# Mutations at the interface of a minibinder and a Pseudomonas PilZ domain-containing protein

Target sequence: MGQLDQQYSEKRDFIRMTVDAEVTATARGQRIQATCHDLSGNGIQLRAKCDWALGEKVEVHLPSHSQELADYNAMTEVVRVEELPDGYRILGLSVIRP

Starting minibinder sequence: HNVKVSAKYDKNKKELKIYIYMFGLSDKELRTNAVLLALYVQKIKEELKKEFGIKEVKFKAEVKNGELTVIITFIQ

The two are predicted to dock like this:
């Protein structure tokens, strides 16, 4: 088994936690709580109650629970949207290069 | 004292593995820190590939018995 064990969250067998991390997402000055379901390649997938659409610029923040790690911050763009019940959406986010 | 880090280089495979161990946090906090580390690795991996000629970066994380174990593998 010399293959990559999947980067972070592409296969559940190797990273169980990628399906349930809380993330703060901000767009249009509106800050919401979202759940990170998946990390793949250079992308982030979130589930959130929102009306954000393709092309929306979304700032993503994940708090650190360790003094050795800084909080994670990135600017992203919505490149995929899936509608869910009760006003939720799954957003595929692509990290924007500075 | 909640974090321990070690490294191991395999000359035959040209692989550097970084091991990170975390304790003293709740299961949920450990899982959040694991995703945080994964996001940091994702953020810097393209720079590392360009600057140091690394072919691939692998990330593995597991939370068991109050301990987070993370293995980051750099393959040249």
């Amino acid at each position: 088994m010399g293959q990559l064990d999947q980067q972070y969250s592409e296969k559940r067998d190797f990273i169980r936690m990628t399906v349930d991390a809380e993330v703060t997402a901000t767009a249009r000055g509106q800050r919401i709580q979202a759940t990170c379901h998946d990390l793949s390649g250079n992308g982030i997938q979130l589930r959130a109650k929102c009306d954000w659409a393709l092309g929306e610029k979304v700032e993503v923040h994940l708090p650190s629970h360790s003094q050795e790690l800084a909080d994670y911050n990135a600017m992203t763009e919505v490149v995929r949207v899936e509608e869910l019940p009760d006003g939720y959406r799954i957003l595929g986010l692509s990290v924007i290069r500075p | 004292h909640n974090v321990k880090v070690s490294a191991k280089y395999d000359k035959n495979k040209k692989e550097l593995k970084i091991y990170i161990y975390m304790f003293g946090l709740s299961d949920k906090e450990l899982r959040t820190n694991a995703v945080l580390l994964a996001l940091y690795v994702q953020k810097i991996k393209e720079e590392l590939k360009k600057e140091f000629g690394i072919k691939e970066v692998k990330f593995k994380a597991e939370v068991k018995n109050g301990e987070l174990t993370v293995i980051i593998t750099f393959i040249q």

In the starting complex, the binder's helix lies across a hydrophobic patch formed by target L39, I44, L62 and Y72. Its early turns meet the target loop bearing H65 and L69, while the binder's third strand reaches target I15 and M17. All structures and outcomes here are computed, and none reflects a measured affinity. Each variant is made from, and compared with, the best design so far, called the working design.

## The helix and the borders of the site

T32S ranks higher than the starting sequence and becomes the working design. Threonine in the binder's helix rests against target H65, whereas serine only grazes it, along with A21, L62 and P63. Binder R31 gains a salt bridge to target D20, so losing the methyl group may let the helix settle closer.

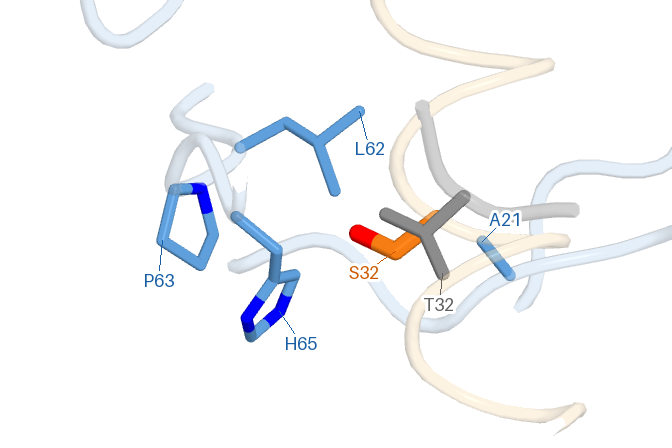
T32S beside target A21, L62, P63 and H65, with the old side chain gray, the new one orange and target residues blue. Here and below, any dashes link polar atoms that lie close in one sampled model; the text counts only contacts that most of the models share.

The combination of L36Q, A38L and V57R scores far below the working design and is dropped. Originally, helix residue L36 contacts target L62, S64, L69 and Y72, A38 meets target M17, and strand residue V57 hydrogen-bonds through its backbone to target D13 and F14. The variant cannot be placed reliably. Burying a polar glutamine or crowding M17 could be responsible, but neither is tested alone.

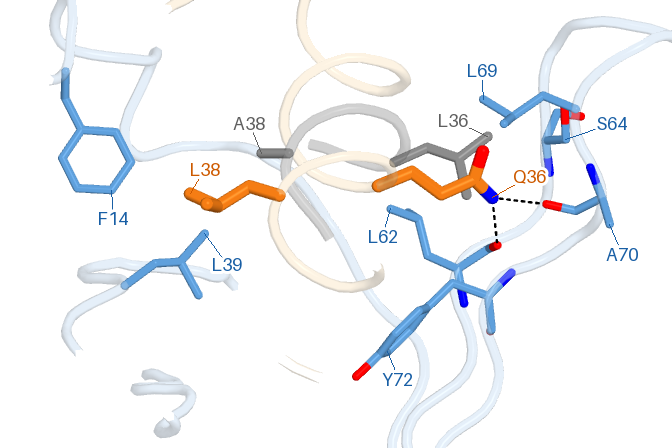
L36Q and A38L, with target F14, L39, L62, L69 and Y72.

K43R is expected to help and is carried forward. Lysine at this helix position scarcely reaches target Y72, while arginine lies against the ring and hydrogen-bonds to the backbone of target N73. Its flat guanidinium group suits both roles, apparently outweighing binder K45's lost salt bridge to target D13.

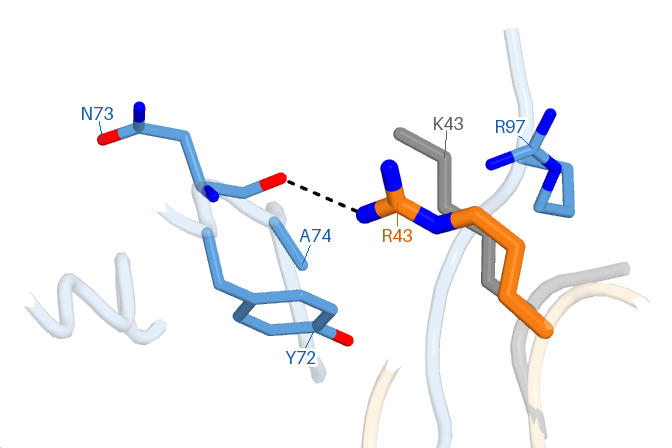
K43R near target Y72, N73, A74 and R97.

Q42L ranks worse and is not kept. The helix glutamine contacts target F14, G41 and N42 and hydrogen-bonds to the backbone of G41 and G43. Leucine cannot make those bonds and only brushes the glycines, which probably accounts for the drop in this background.

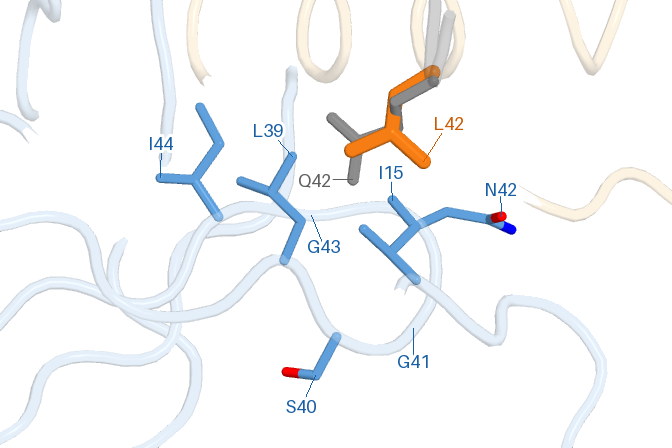
Q42L facing target G41, N42 and G43.

## The middle of the helix and its surroundings

Together, N33D, V35W and L36M rank far lower and are discarded. Binder D33 keeps the hydrogen bond to the backbone of target H65. W35 spreads onto target V19, H37, D38 and L39 but leaves L62, while M36 trades target Y72 for D71. Tryptophan's wider reach may come at the expense of fit, although the three effects cannot be separated.

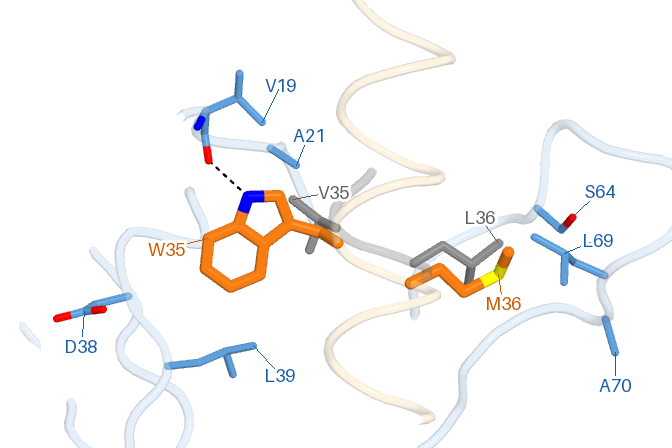
V35W and L36M among target V19, A21, D38, L39, S64 and L69.

V70G leaves the ranking essentially unchanged, so the working design stays. Neither valine nor glycine at this position in the binder's fourth strand makes lasting contact with the target.

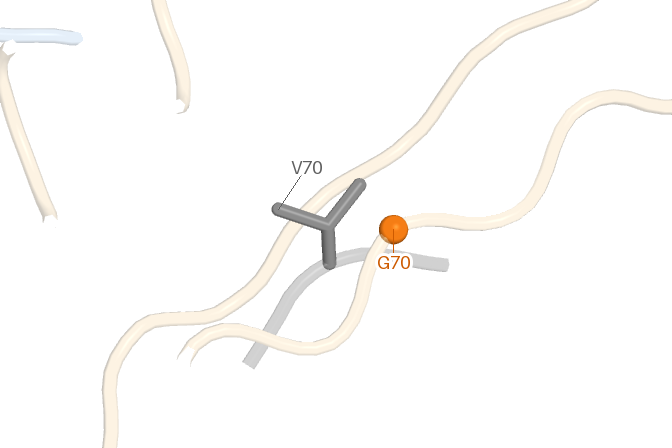
V70G, with no target residue close enough to draw.

N33L is expected to hurt and is set aside. The binder's asparagine sits against target H65 and hydrogen-bonds to its backbone, whereas leucine merely skims target L69. Binder L37 also loses L69, suggesting that the polar side chain helps hold this loop against the helix.

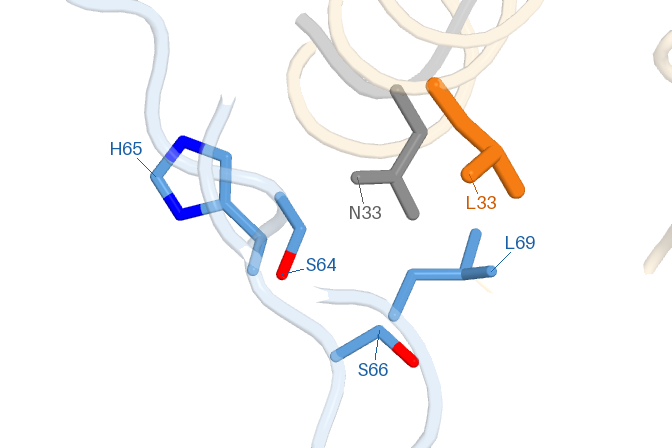
N33L alongside target S64, H65, S66 and L69.

A variant with H1Y, L36F and K60R ranks much worse and is not retained. Binder positions 1 and 60 have only glancing contacts before and after. F36 keeps leucine's partners and adds target D71, but binder E29 loses target H65, N33 loses its bond to that residue's backbone, and L37 loses target L69. The larger ring may push the loop away, though it is not tested separately.

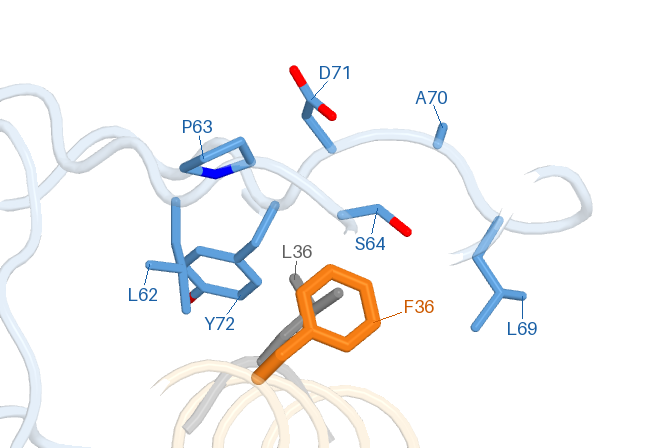
L36F surrounded by target L62, S64, L69, D71 and Y72.

S32F, V57G and F59M jointly score far below the working design, which remains in place. No dependable binding arrangement emerges. Phenylalanine may not fit where binder S32 lightly meets target A21, L62, P63 and H65. The other mutations could weaken the third strand, where V57 grazes target F14 and F59 contacts I15 and M17 while pairing with the R16 backbone.

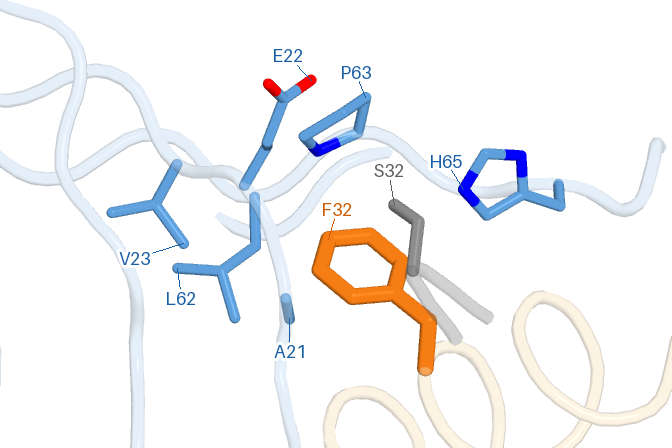
S32F next to target A21, E22, L62, P63 and H65.

With L25Y, L36T and F59L, the design ranks lower, and the set is dropped. Y25, in a binder loop, turns a faint contact with target H65 into packing and a backbone hydrogen bond. However, T36 retains only target L69, and L59 pairs with the backbone of target F14 and R16 but gives up I15 and M17. The lost hydrophobic packing plausibly outweighs the new bonds.

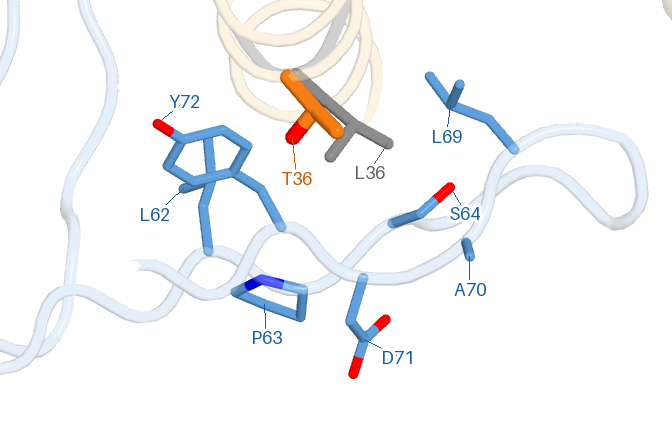
L36T with target L62, S64, L69 and Y72.

L36V ranks about level with the working design and is not adopted. Valine holds target L62 and L69 but no longer reaches S64 or Y72. Binder H1 and V3 gain target E68, and L25 gains H65, which may compensate for the shorter side chain.

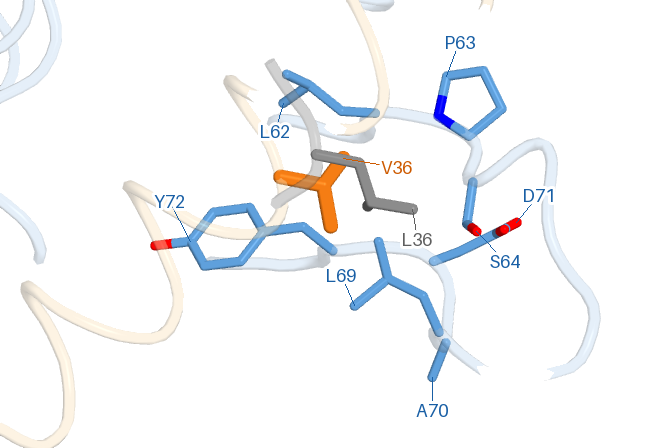
L36V with target L62, S64, L69 and Y72.

The set of L36I, Q42L and K58E ranks better, and all three enter the working design. I36 preserves leucine's contacts with target L62, S64, L69 and Y72, while binder N33 gains a hydrogen bond to target S66. L42 gives up glutamine's hydrogen bonds but keeps target F14, which strand position 58 hardly contacts before or after. Since Q42L alone ranks worse, the accompanying mutations seem to offset or alter its effect, but neither can be credited individually.

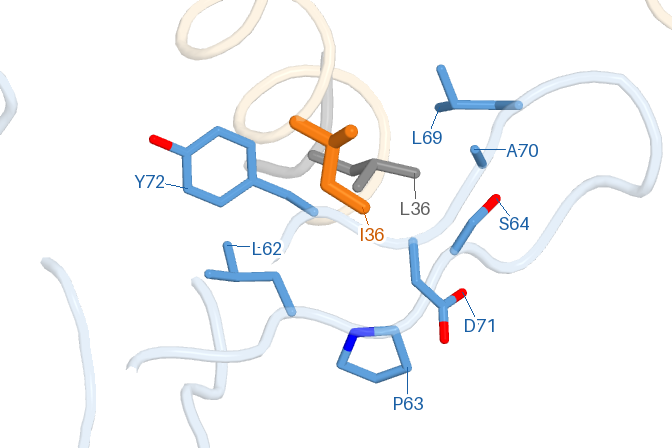
L36I against target L62, S64, L69 and Y72.

## The helix face and the supporting fold

Combining E29P, L39R and L42I is expected to hurt greatly, and the variant is discarded. Before mutation, binder E29 meets target H65, L42 meets target F14, and binder L39 sits among target L39, I44, L62 and Y72. Afterward, the binder's position is too uncertain to assign contacts. Arginine would bring charge into the hydrophobic patch, and proline could disturb the helix.

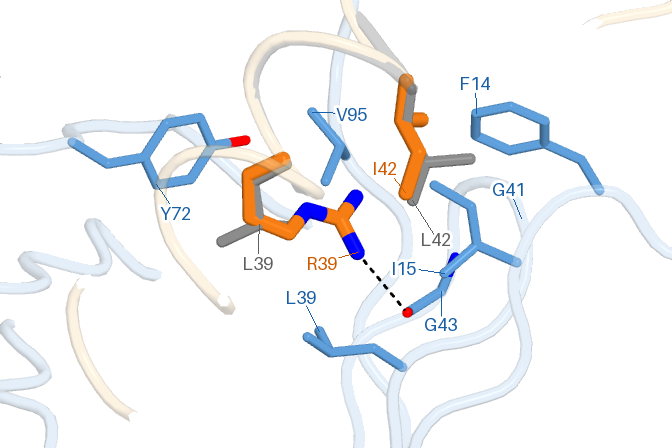
L39R and L42I near target F14, I15, L39, G41 and Y72.

L37I makes no appreciable difference to the ranking, and leucine stays. Both side chains reach from the binder's helix to target L69, a contact that appears to tolerate either branching pattern.

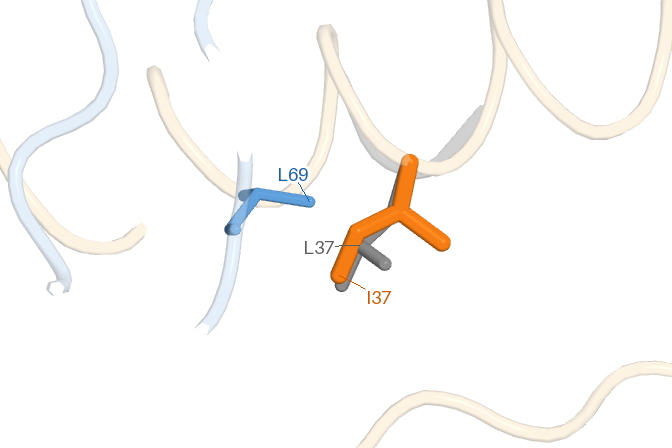
L37I beside target L69.

N33S, A34V and E58L together rank far lower and are left behind. S33 loses asparagine's hydrogen bonds to target H65 and S66 and only grazes L69. V34 keeps alanine's contact with target M17, and L58 picks up target D13. Binder Y40 also loses target L69 and its bond to the A70 backbone. A loosened loop would fit the earlier N33L result, although serine's share is unknown.

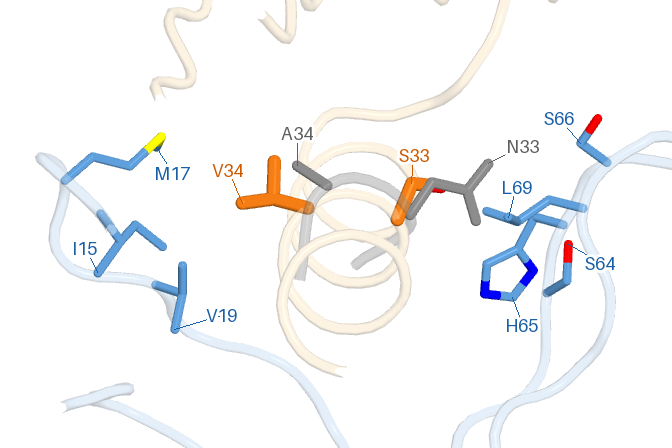
N33S and A34V with target M17, H65, S66 and L69.

K4S scores on a par with the working design and is not carried forward. This position in the binder's first strand has no persistent target partner as either lysine or serine.

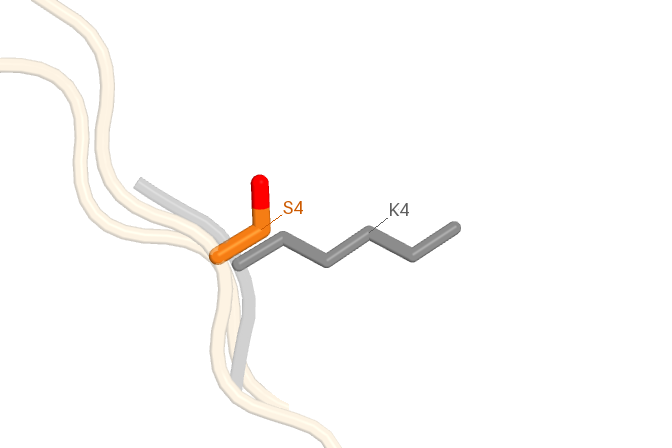
K4S, with no target residue near enough to show.

The helix mutations E29S, V35I and V41F rank worse as a group and are not kept. S29 still meets target H65. I35 retains target M17 and L62 but exchanges A21 for C36, and F41 contacts target I15 in place of F14. Binder N33 loses its hydrogen bonds to target H65 and S66, perhaps because the added bulk shifts the helix.

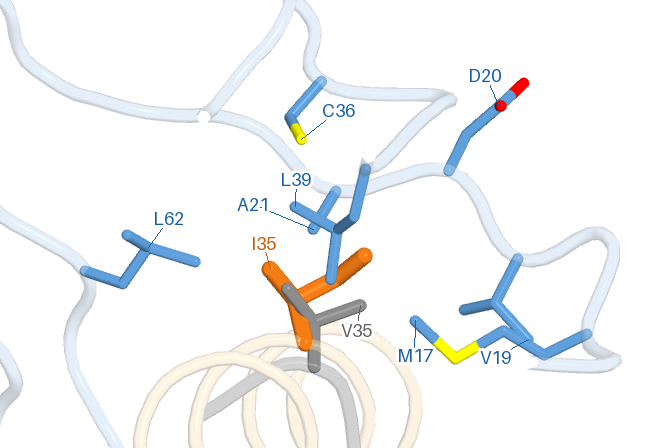
V35I among target M17, A21, C36 and L62.

I44Y, L48I and V70G together score above the working design and are adopted. None of these binder positions, two in the helix and one in the fourth strand, steadily contacts the target before or after. Binder R31 regains its salt bridge to target D20, and V35 gains target V19. Repacking within the binder may be involved, but direct contacts do not explain the gain, and V70G alone is neutral in the earlier background.

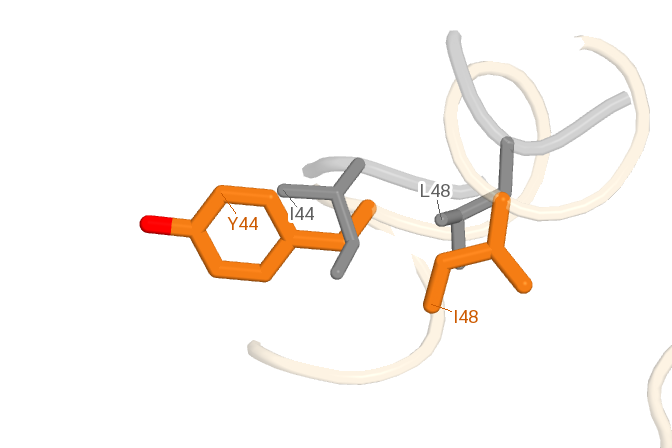
I44Y and L48I, with no target residue within drawing distance.

## The overall interface

This last variant is the best overall and ranks far higher than the start, with a confidently predicted interface. It carries T32S, L36I, Q42L, K43R, I44Y, L48I, K58E and V70G.

Final minibinder sequence: HNVKVSAKYDKNKKELKIYIYMFGLSDKELRSNAVILALYVLRYKEEIKKEFGIKEVEFKAEVKNGELTGIITFIQ

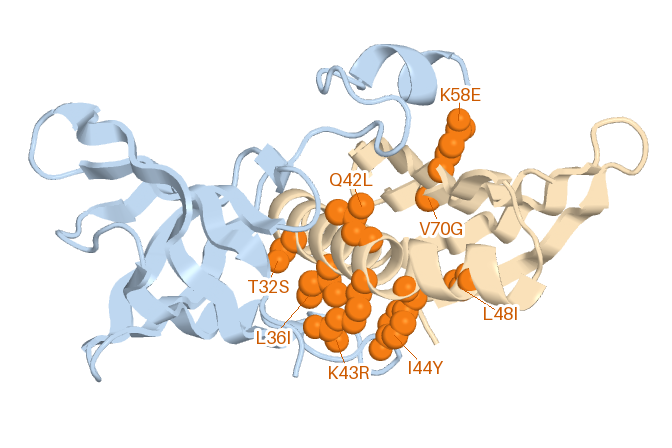
The final complex, with the target pale blue, the binder pale orange and side chains that differ from the start as orange spheres.

The predictions favor a helix presenting medium-sized aliphatic side chains to the target's hydrophobic patch: valine at binder position 35, isoleucine or leucine at 36 (valine is tolerated), and leucine at 39. Around them, they favor a small serine at 32, asparagine at 33 to hydrogen-bond with the H65 loop, and arginine at 43 against target Y72 and N73. In the final model, binder Y40 bonds to the backbone of target A70 and D71, while K28 and R31 form salt bridges with target E22 and D20. The third strand pairs with the backbone of target F14 and R16, laying binder F59 on I15 and M17. Position 42 depends on context, with glutamine preferred when it is the only difference.

The clearest thing to avoid is losing the hydrogen bonding at position 33. Variants with aromatic bulk at 32, 35 or 36, a polar residue at 36, or arginine at 39 also rank lower, though each carries other mutations that may share the responsibility.